Interviewer: The target is a DUF4823 domain-containing protein from Aliarcobacter cryaerophilus.

Target sequence: MRTLLLTILTIFIFTGCYFEKHNVEKSKDHTYLPLKEKEKIFISLPDDGQYGNINYKNSGFEVANSIKINVFQYSKDIEIGQKVLTLDEAISYAKSISASYLYYPTILHWEDRNTAWSGVPDKVNINISVIDVLLNKEVSSIDIKSNSSYWTLSNASPKELIDEPISKYINTLYNKQ

Starting minibinder: NSENERALREIEDLLEKAARAYQRYQYRKNNPGGDDAEIEEAYREYEEYYERAQRARRRVQRRLQQQ

In silico complex, binder last:
């Protein structure tokens, strides 16, 4: 009896120790209105992420492309910026192409380390600002902080850490509950 | 330009009215006990104000392109 109970408890302990992603999302919604579908979208290209002396080439494009992929179901007229712009420059460019919404992402932290060997988790922190271009007003923003867990021999890359939070956020922009 | 400023304020006012109507729609939808006609009216008001805002937006955009 006690030996069987200890075996069952041990199995539950091991099955309960799963890989865990820790996502913290803090969003602001200034209008409480769904975004309009089928509008022209400009997505600004952010600077690539950095950690210490390491520059993660193309991480900026990976963020912008993740936004594009998730917006595509709502609007197909999407342009990603070809170079890094300031917010004022991005707004001006978006106006020049008659975009209705600007997505302005910023990478605040990007740590892509092989954590299976180092014990340091992958970490990402991004901000996305969504702007009504004509009104020059932020309609929504989100801060995404995502980490991988150390309990497995593999960690999610920073790209994998951002795709689900971005998908969830963009779906809420178009589908207010 | 005072014409453009007035038009942008009109767009913002219409969007605020659309937002208030949309919030009433969500409240009535999620807290039944009122009339179903109230839910439909709130949604219709949202659509009307929002479409008026979009028409005003297109007028402003056309004027800016002509400059």
């Amino acid at each position: 009896m006690r030996t069987l109970l200890l075996t069952i408890l041990t199995i539950f302990i091991f099955t309960g120790c799963y890989f865990e992603k820790h996502n913290v999302e803090k969003s602001k919604d200034h209008t409480y209105l769904p975004l309009k579908e089928k509008e022209k979208i400009f997505i600004s290209l952010p600077d690539d992420g950095q950690y210490g002396n390491i520059n993660y080439k193309n991480s900026g494009f990976e963020v912008a492309n993740s936004i594009k992929i998730n917006v595509f179901q709502y609007s197909k007229d999407i342009e990603i910026g070809q170079k890094v712009l300031t917010l004022d420059e991005a707004i001006s460019y978006a106006k020049s192409i008659s975009a209705s919404y600007l997505y302005y992402p910023t990478i605040l932290h990007w740590e892509d380390r092989n954590t299976a060997w180092s014990g340091v988790p992958d970490k990402v922190n991004i901000n996305i600002s969504v702007i009504d271009v004509l009104l020059n007003k932020e309609v929504s923003s989100i801060d995404i902080k995502s980490n991988s867990s150390y309990w497995t021999l593999s960690n999610a890359s920073p790209k994998e850490l951002i795709d689900e939070p971005i998908s969830k956020y963009i779906n809420t922009l178009y589908n207010k509950q | 330009n005072s014409e453009n400023e007035r038009a942008l304020r009109e767009i913002e006012d219409l969007l605020e009215k659309a937002a208030r109507a949309y919030q009433r729609y969500q409240y009535r939808k999620n807290n039944p006990g009122g009339d179903d006609a109230e839910i439909e009216e709130a949604y219709r008001e949202y659509e009307e104000y929002y479409e008026r805002a979009q028409r005003a937006r297109r007028r402003v955009q056309r004027r800016l392109q002509q400059q």

Designer: Every structure and binding outcome here is computed, not measured.

Interviewer: The first trial is R58K, in the binder's second helix, where Arg58 has no steady contact with the target. Is the variant predicted to bind less well?

Designer: No, better binding is predicted. Lys58 keeps the positive charge and makes no steady contact either, so the contacts don't explain the gain. This becomes the current lead.

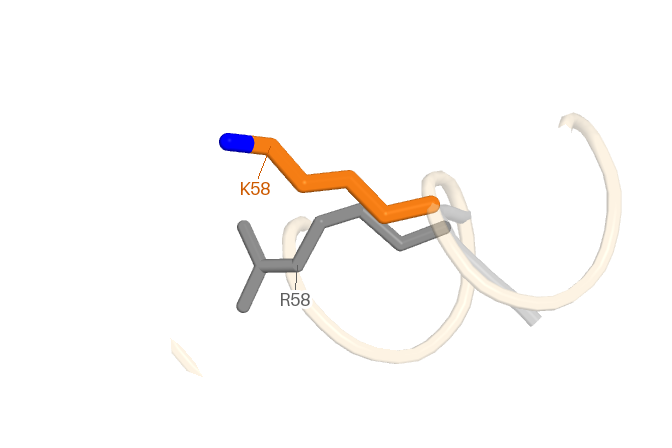
R58K, with no target residue near enough to draw; close-ups show the old side chain in gray, the new in orange and target residues in blue. Here and below, any dashes link polar atoms that lie close in one sampled model; the discussion ignores those that don't recur across predictions.

Interviewer: In the first helix, binder Glu12 lies against target Leu135 and forms a salt bridge with target Lys137. Does E12A compromise recognition?

Designer: Yes, predicted recognition suffers. Alanine loses both contacts, probably because it is too short to reach the leucine and has no charge to offer the lysine. Glu12 stays.

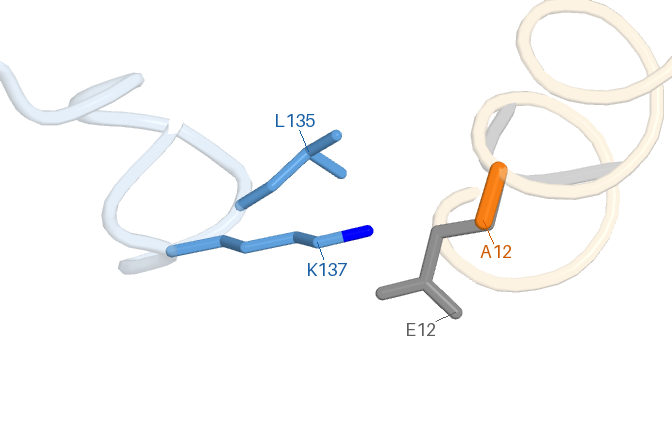
E12A with target Leu135 and Lys137.

Interviewer: Binder Ala56, in the second helix, has no consistent target contact. How is binding affected by A56V?

Designer: In the predictions it isn't, really. Valine doesn't engage the target either, so its extra bulk seems to buy nothing. The current lead stands.

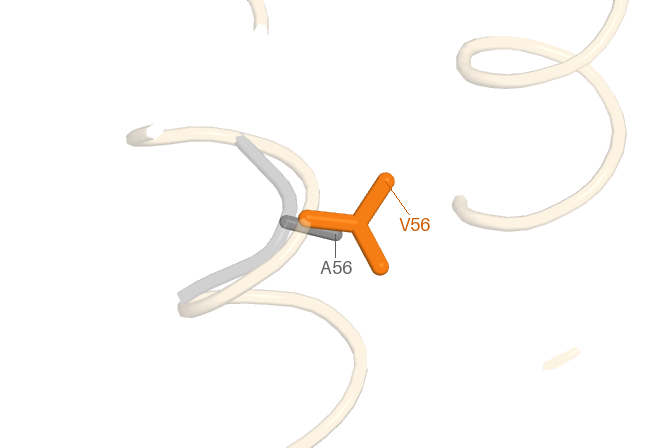
A56V, with no target residue close enough to show.

Interviewer: Next door, binder Arg57 forms a salt bridge with target Asp132 and rests against target Leu134. How does R57M alter the interaction?

Designer: The predicted interaction is greatly diminished, and the binder can't be placed with confidence. Methionine is long and hydrophobic but uncharged, which suggests that covering the leucine is not enough without a partner for the aspartate.

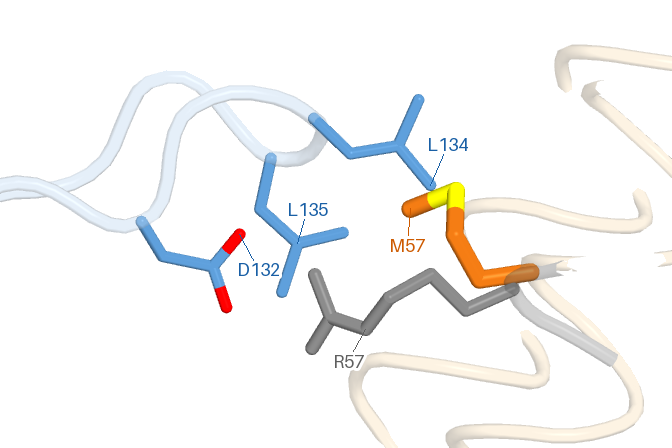
R57M overlaid on the earlier design's pose, with target Asp132, Leu134 and Leu135.

Interviewer: Does R57H, replacing that same partner of target Asp132 and Leu134, sacrifice predicted binding strength?

Designer: Yes, a great deal of predicted strength, and no reliable pose emerges. Histidine can hydrogen-bond, but it is shorter and mostly neutral, so it probably can't reproduce the salt bridge.

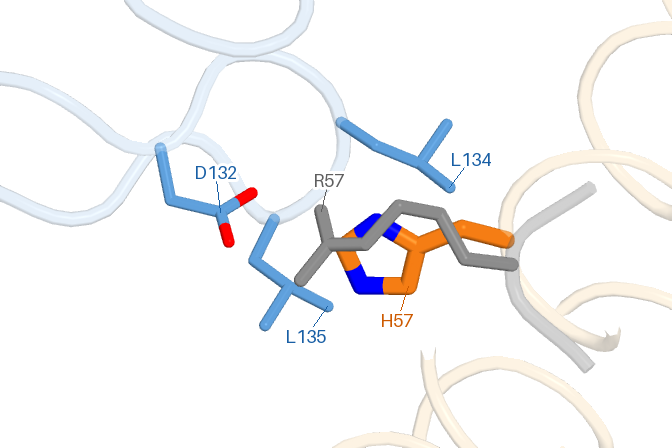
R57H with target Asp132, Leu134 and Leu135.

Interviewer: Imagine the current lead with only R57Q, putting an amide where arginine meets target Asp132. How would its predicted affinity compare?

Designer: Predicted affinity is far lower, with the binder's placement uncertain. Glutamine is flexible and polar, but apparently that is no substitute for arginine's reach and charge.

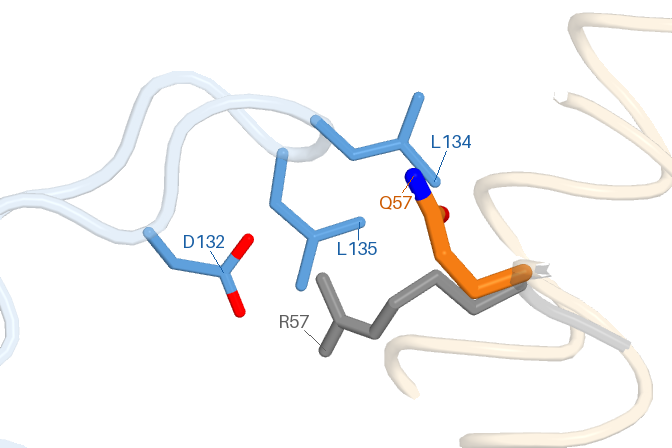
R57Q superimposed on the earlier design's pose, beside target Asp132, Leu134 and Leu135.

Interviewer: Binder Leu8, in the first helix, sits against target Leu134 and Leu135. Is the L8K variant expected to bind less well?

Designer: Yes, weaker binding is predicted. Lys8 touches only Leu135, and binder Gln65 loses its hydrogen bond to target Ser98. A positive charge may sit poorly beside this hydrophobic patch. Leu8 stays.

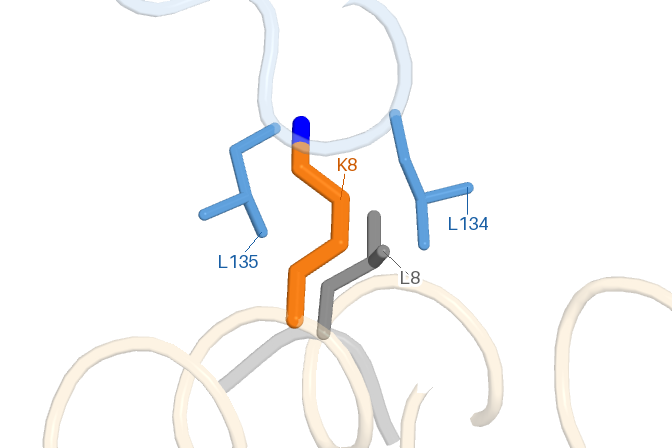
L8K with target Leu134 and Leu135.

Interviewer: Does L8N, at the same spot against those two target leucines, compromise recognition?

Designer: No, predicted recognition is about the same, and the current lead is kept. Asn8 also touches only Leu135, so losing Leu134 can't by itself explain the lysine result. Lysine's charge or length is the likelier problem.

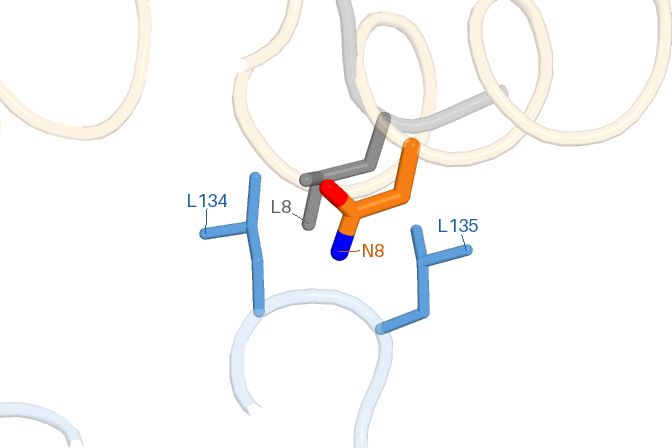
L8N with target Leu134 and Leu135.

Interviewer: Back at binder Arg57, with its contacts to target Asp132 and Leu134, how is binding affected by R57Y?

Designer: Very negatively, according to the prediction, which finds no dependable binding arrangement. Tyrosine offers a large ring and a hydroxyl but, like the other replacements, presumably fails to supply the charge.

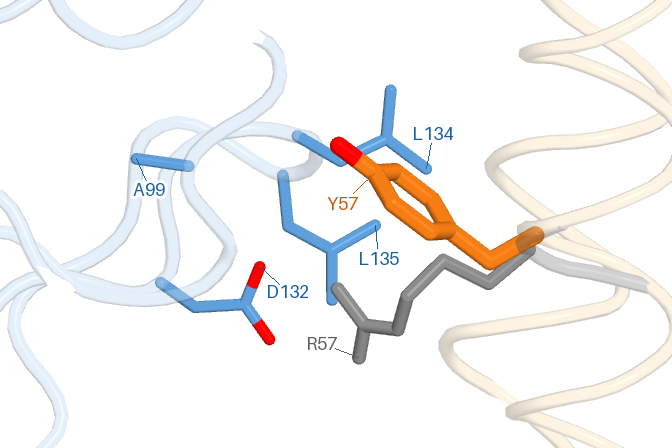
R57Y laid over the earlier design's pose, with target Ala99, Asp132, Leu134 and Leu135.

Interviewer: Binder Gln23, in the first helix, touches target Tyr32. How does Q23N alter the interaction?

Designer: The modelled interaction is diminished, so Gln23 stays. Asn23 still meets Tyr32, but binder Tyr22 loses target Lys176, and binder Tyr46 loses target Pro34. The shorter side chain may shift the fit, and asparagine is also less comfortable in a helix.

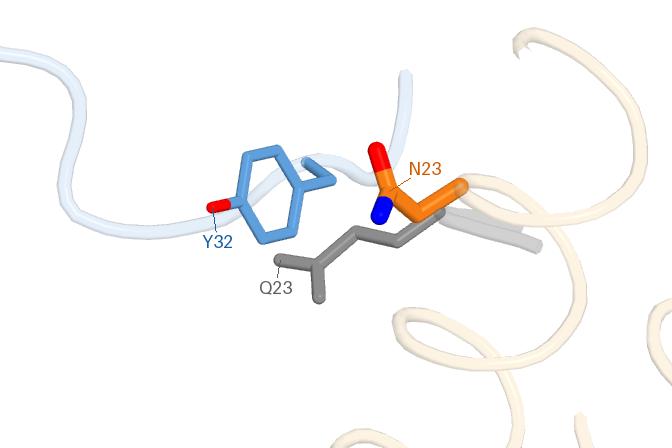
Q23N with target Tyr32.

Interviewer: A turn further along, binder Gln26 lies against target Gln177 and hydrogen-bonds to its backbone. Does Q26L sacrifice predicted binding strength?

Designer: No, predicted strength improves, and this becomes the current lead. Leu26 gives up the hydrogen bond and only grazes target Lys176, so the contacts don't account for the gain. Leucine's preference for helices may help.

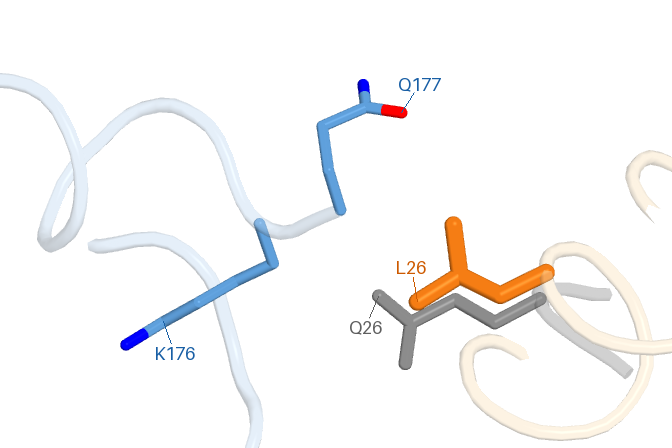
Q26L with target Lys176 and Gln177.

Interviewer: Imagine adding only R59K, in the second helix, where binder Arg59 has no lasting target contact. How would the computed affinity compare?

Designer: Predicted affinity is roughly unchanged, and Lys59 makes no lasting contact either. The binder's Tyr46 loses target Pro34 and its Glu51 loses a salt bridge to target Lys36, at little apparent cost. The mutation isn't kept.

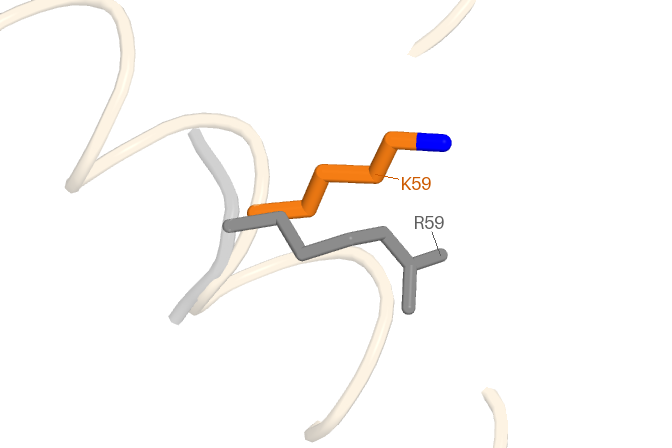
R59K, with no target residue within drawing range.

Interviewer: Binder Val60 nestles against target Leu134. Is the V60L variant expected to bind less well?

Designer: Yes, weaker binding is predicted. Leu60 still touches Leu134, but binder Leu8 loses both target leucines, and binder Tyr46 loses target Pro34. The larger side chain may nudge the first helix off the patch. Val60 stays.

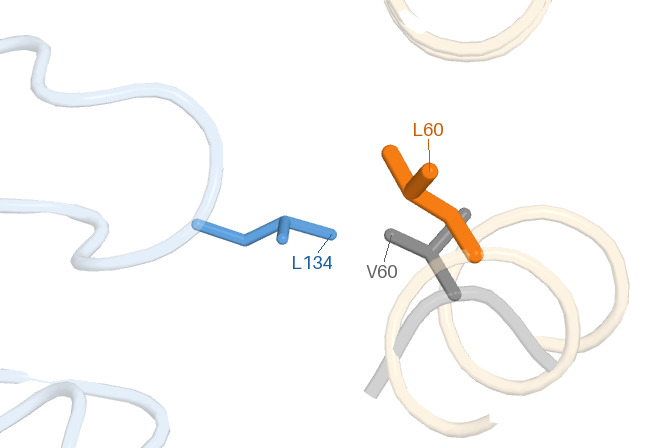
V60L with target Leu134.

Interviewer: Binder Leu26 just brushes target Lys176. Does L26P compromise recognition?

Designer: Yes, severely, in the prediction. Pro26 touches target Gln177 and binder Ala18 gains target Leu33, while binder Gln54 loses target Lys36. Proline lacks the backbone hydrogen a helix needs, so distortion probably outweighs the new contacts. Leu26 stays.

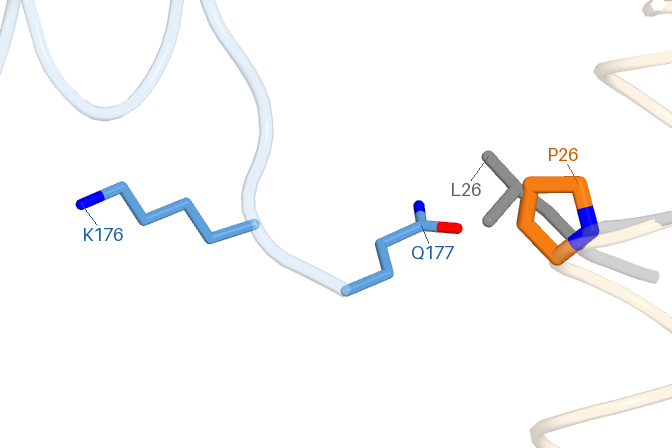
L26P with target Lys176 and Gln177.

Interviewer: With Leu26 in place, binder Arg57 still pairs with target Asp132 and touches Leu134. How is binding affected by R57Q now?

Designer: Very negatively again: predicted binding is far weaker and the pose is unresolved. The gain from Leu26 apparently can't make up for the missing salt bridge.

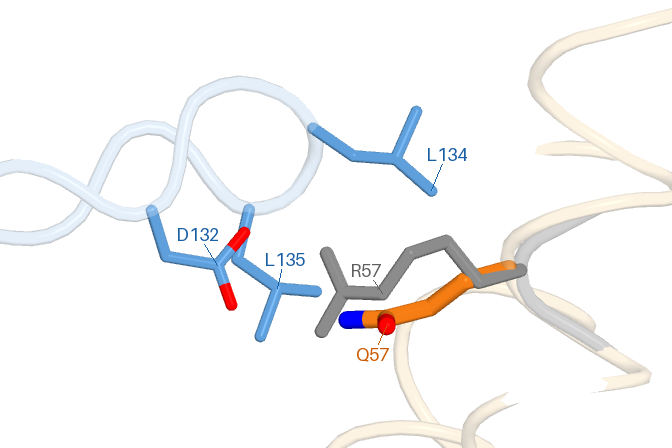
R57Q mapped onto the earlier design's pose, with target Asp132, Leu134 and Leu135.

Interviewer: Which design comes out best?

Designer: The one carrying Q26L/R58K. It is predicted to bind far better than the start, with a confidently modelled interface.

Final sequence: NSENERALREIEDLLEKAARAYQRYLYRKNNPGGDDAEIEEAYREYEEYYERAQRARKRVQRRLQQQ

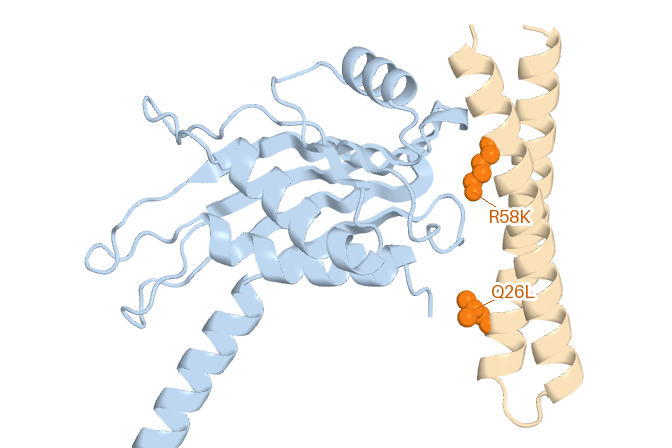
The final complex, with the target pale blue, the binder pale orange and the side chains changed by Q26L/R58K as orange spheres.

Interviewer: What does this target want from a binder?

Designer: Above all, the predictions favor arginine at binder position 57, pairing with target Asp132, and also glutamate at 12, pairing with target Lys137. Around target Leu134 and Leu135, they favor a compact valine at binder position 60 and either leucine or asparagine at 8.

Binder Leu15, Ala19, Tyr22, Tyr46 and Tyr50 cover target Leu33 and Pro34, while binder Glu51 and Gln54 meet target Lys36, though no trial mutates them. Elsewhere on the binder, the predictions favor Gln23, Leu26 and Lys58, the last two for reasons the contacts leave unclear. They argue against removing the charge at 12 or 57, lengthening 60, shortening 23, or placing lysine at 8 or proline at 26.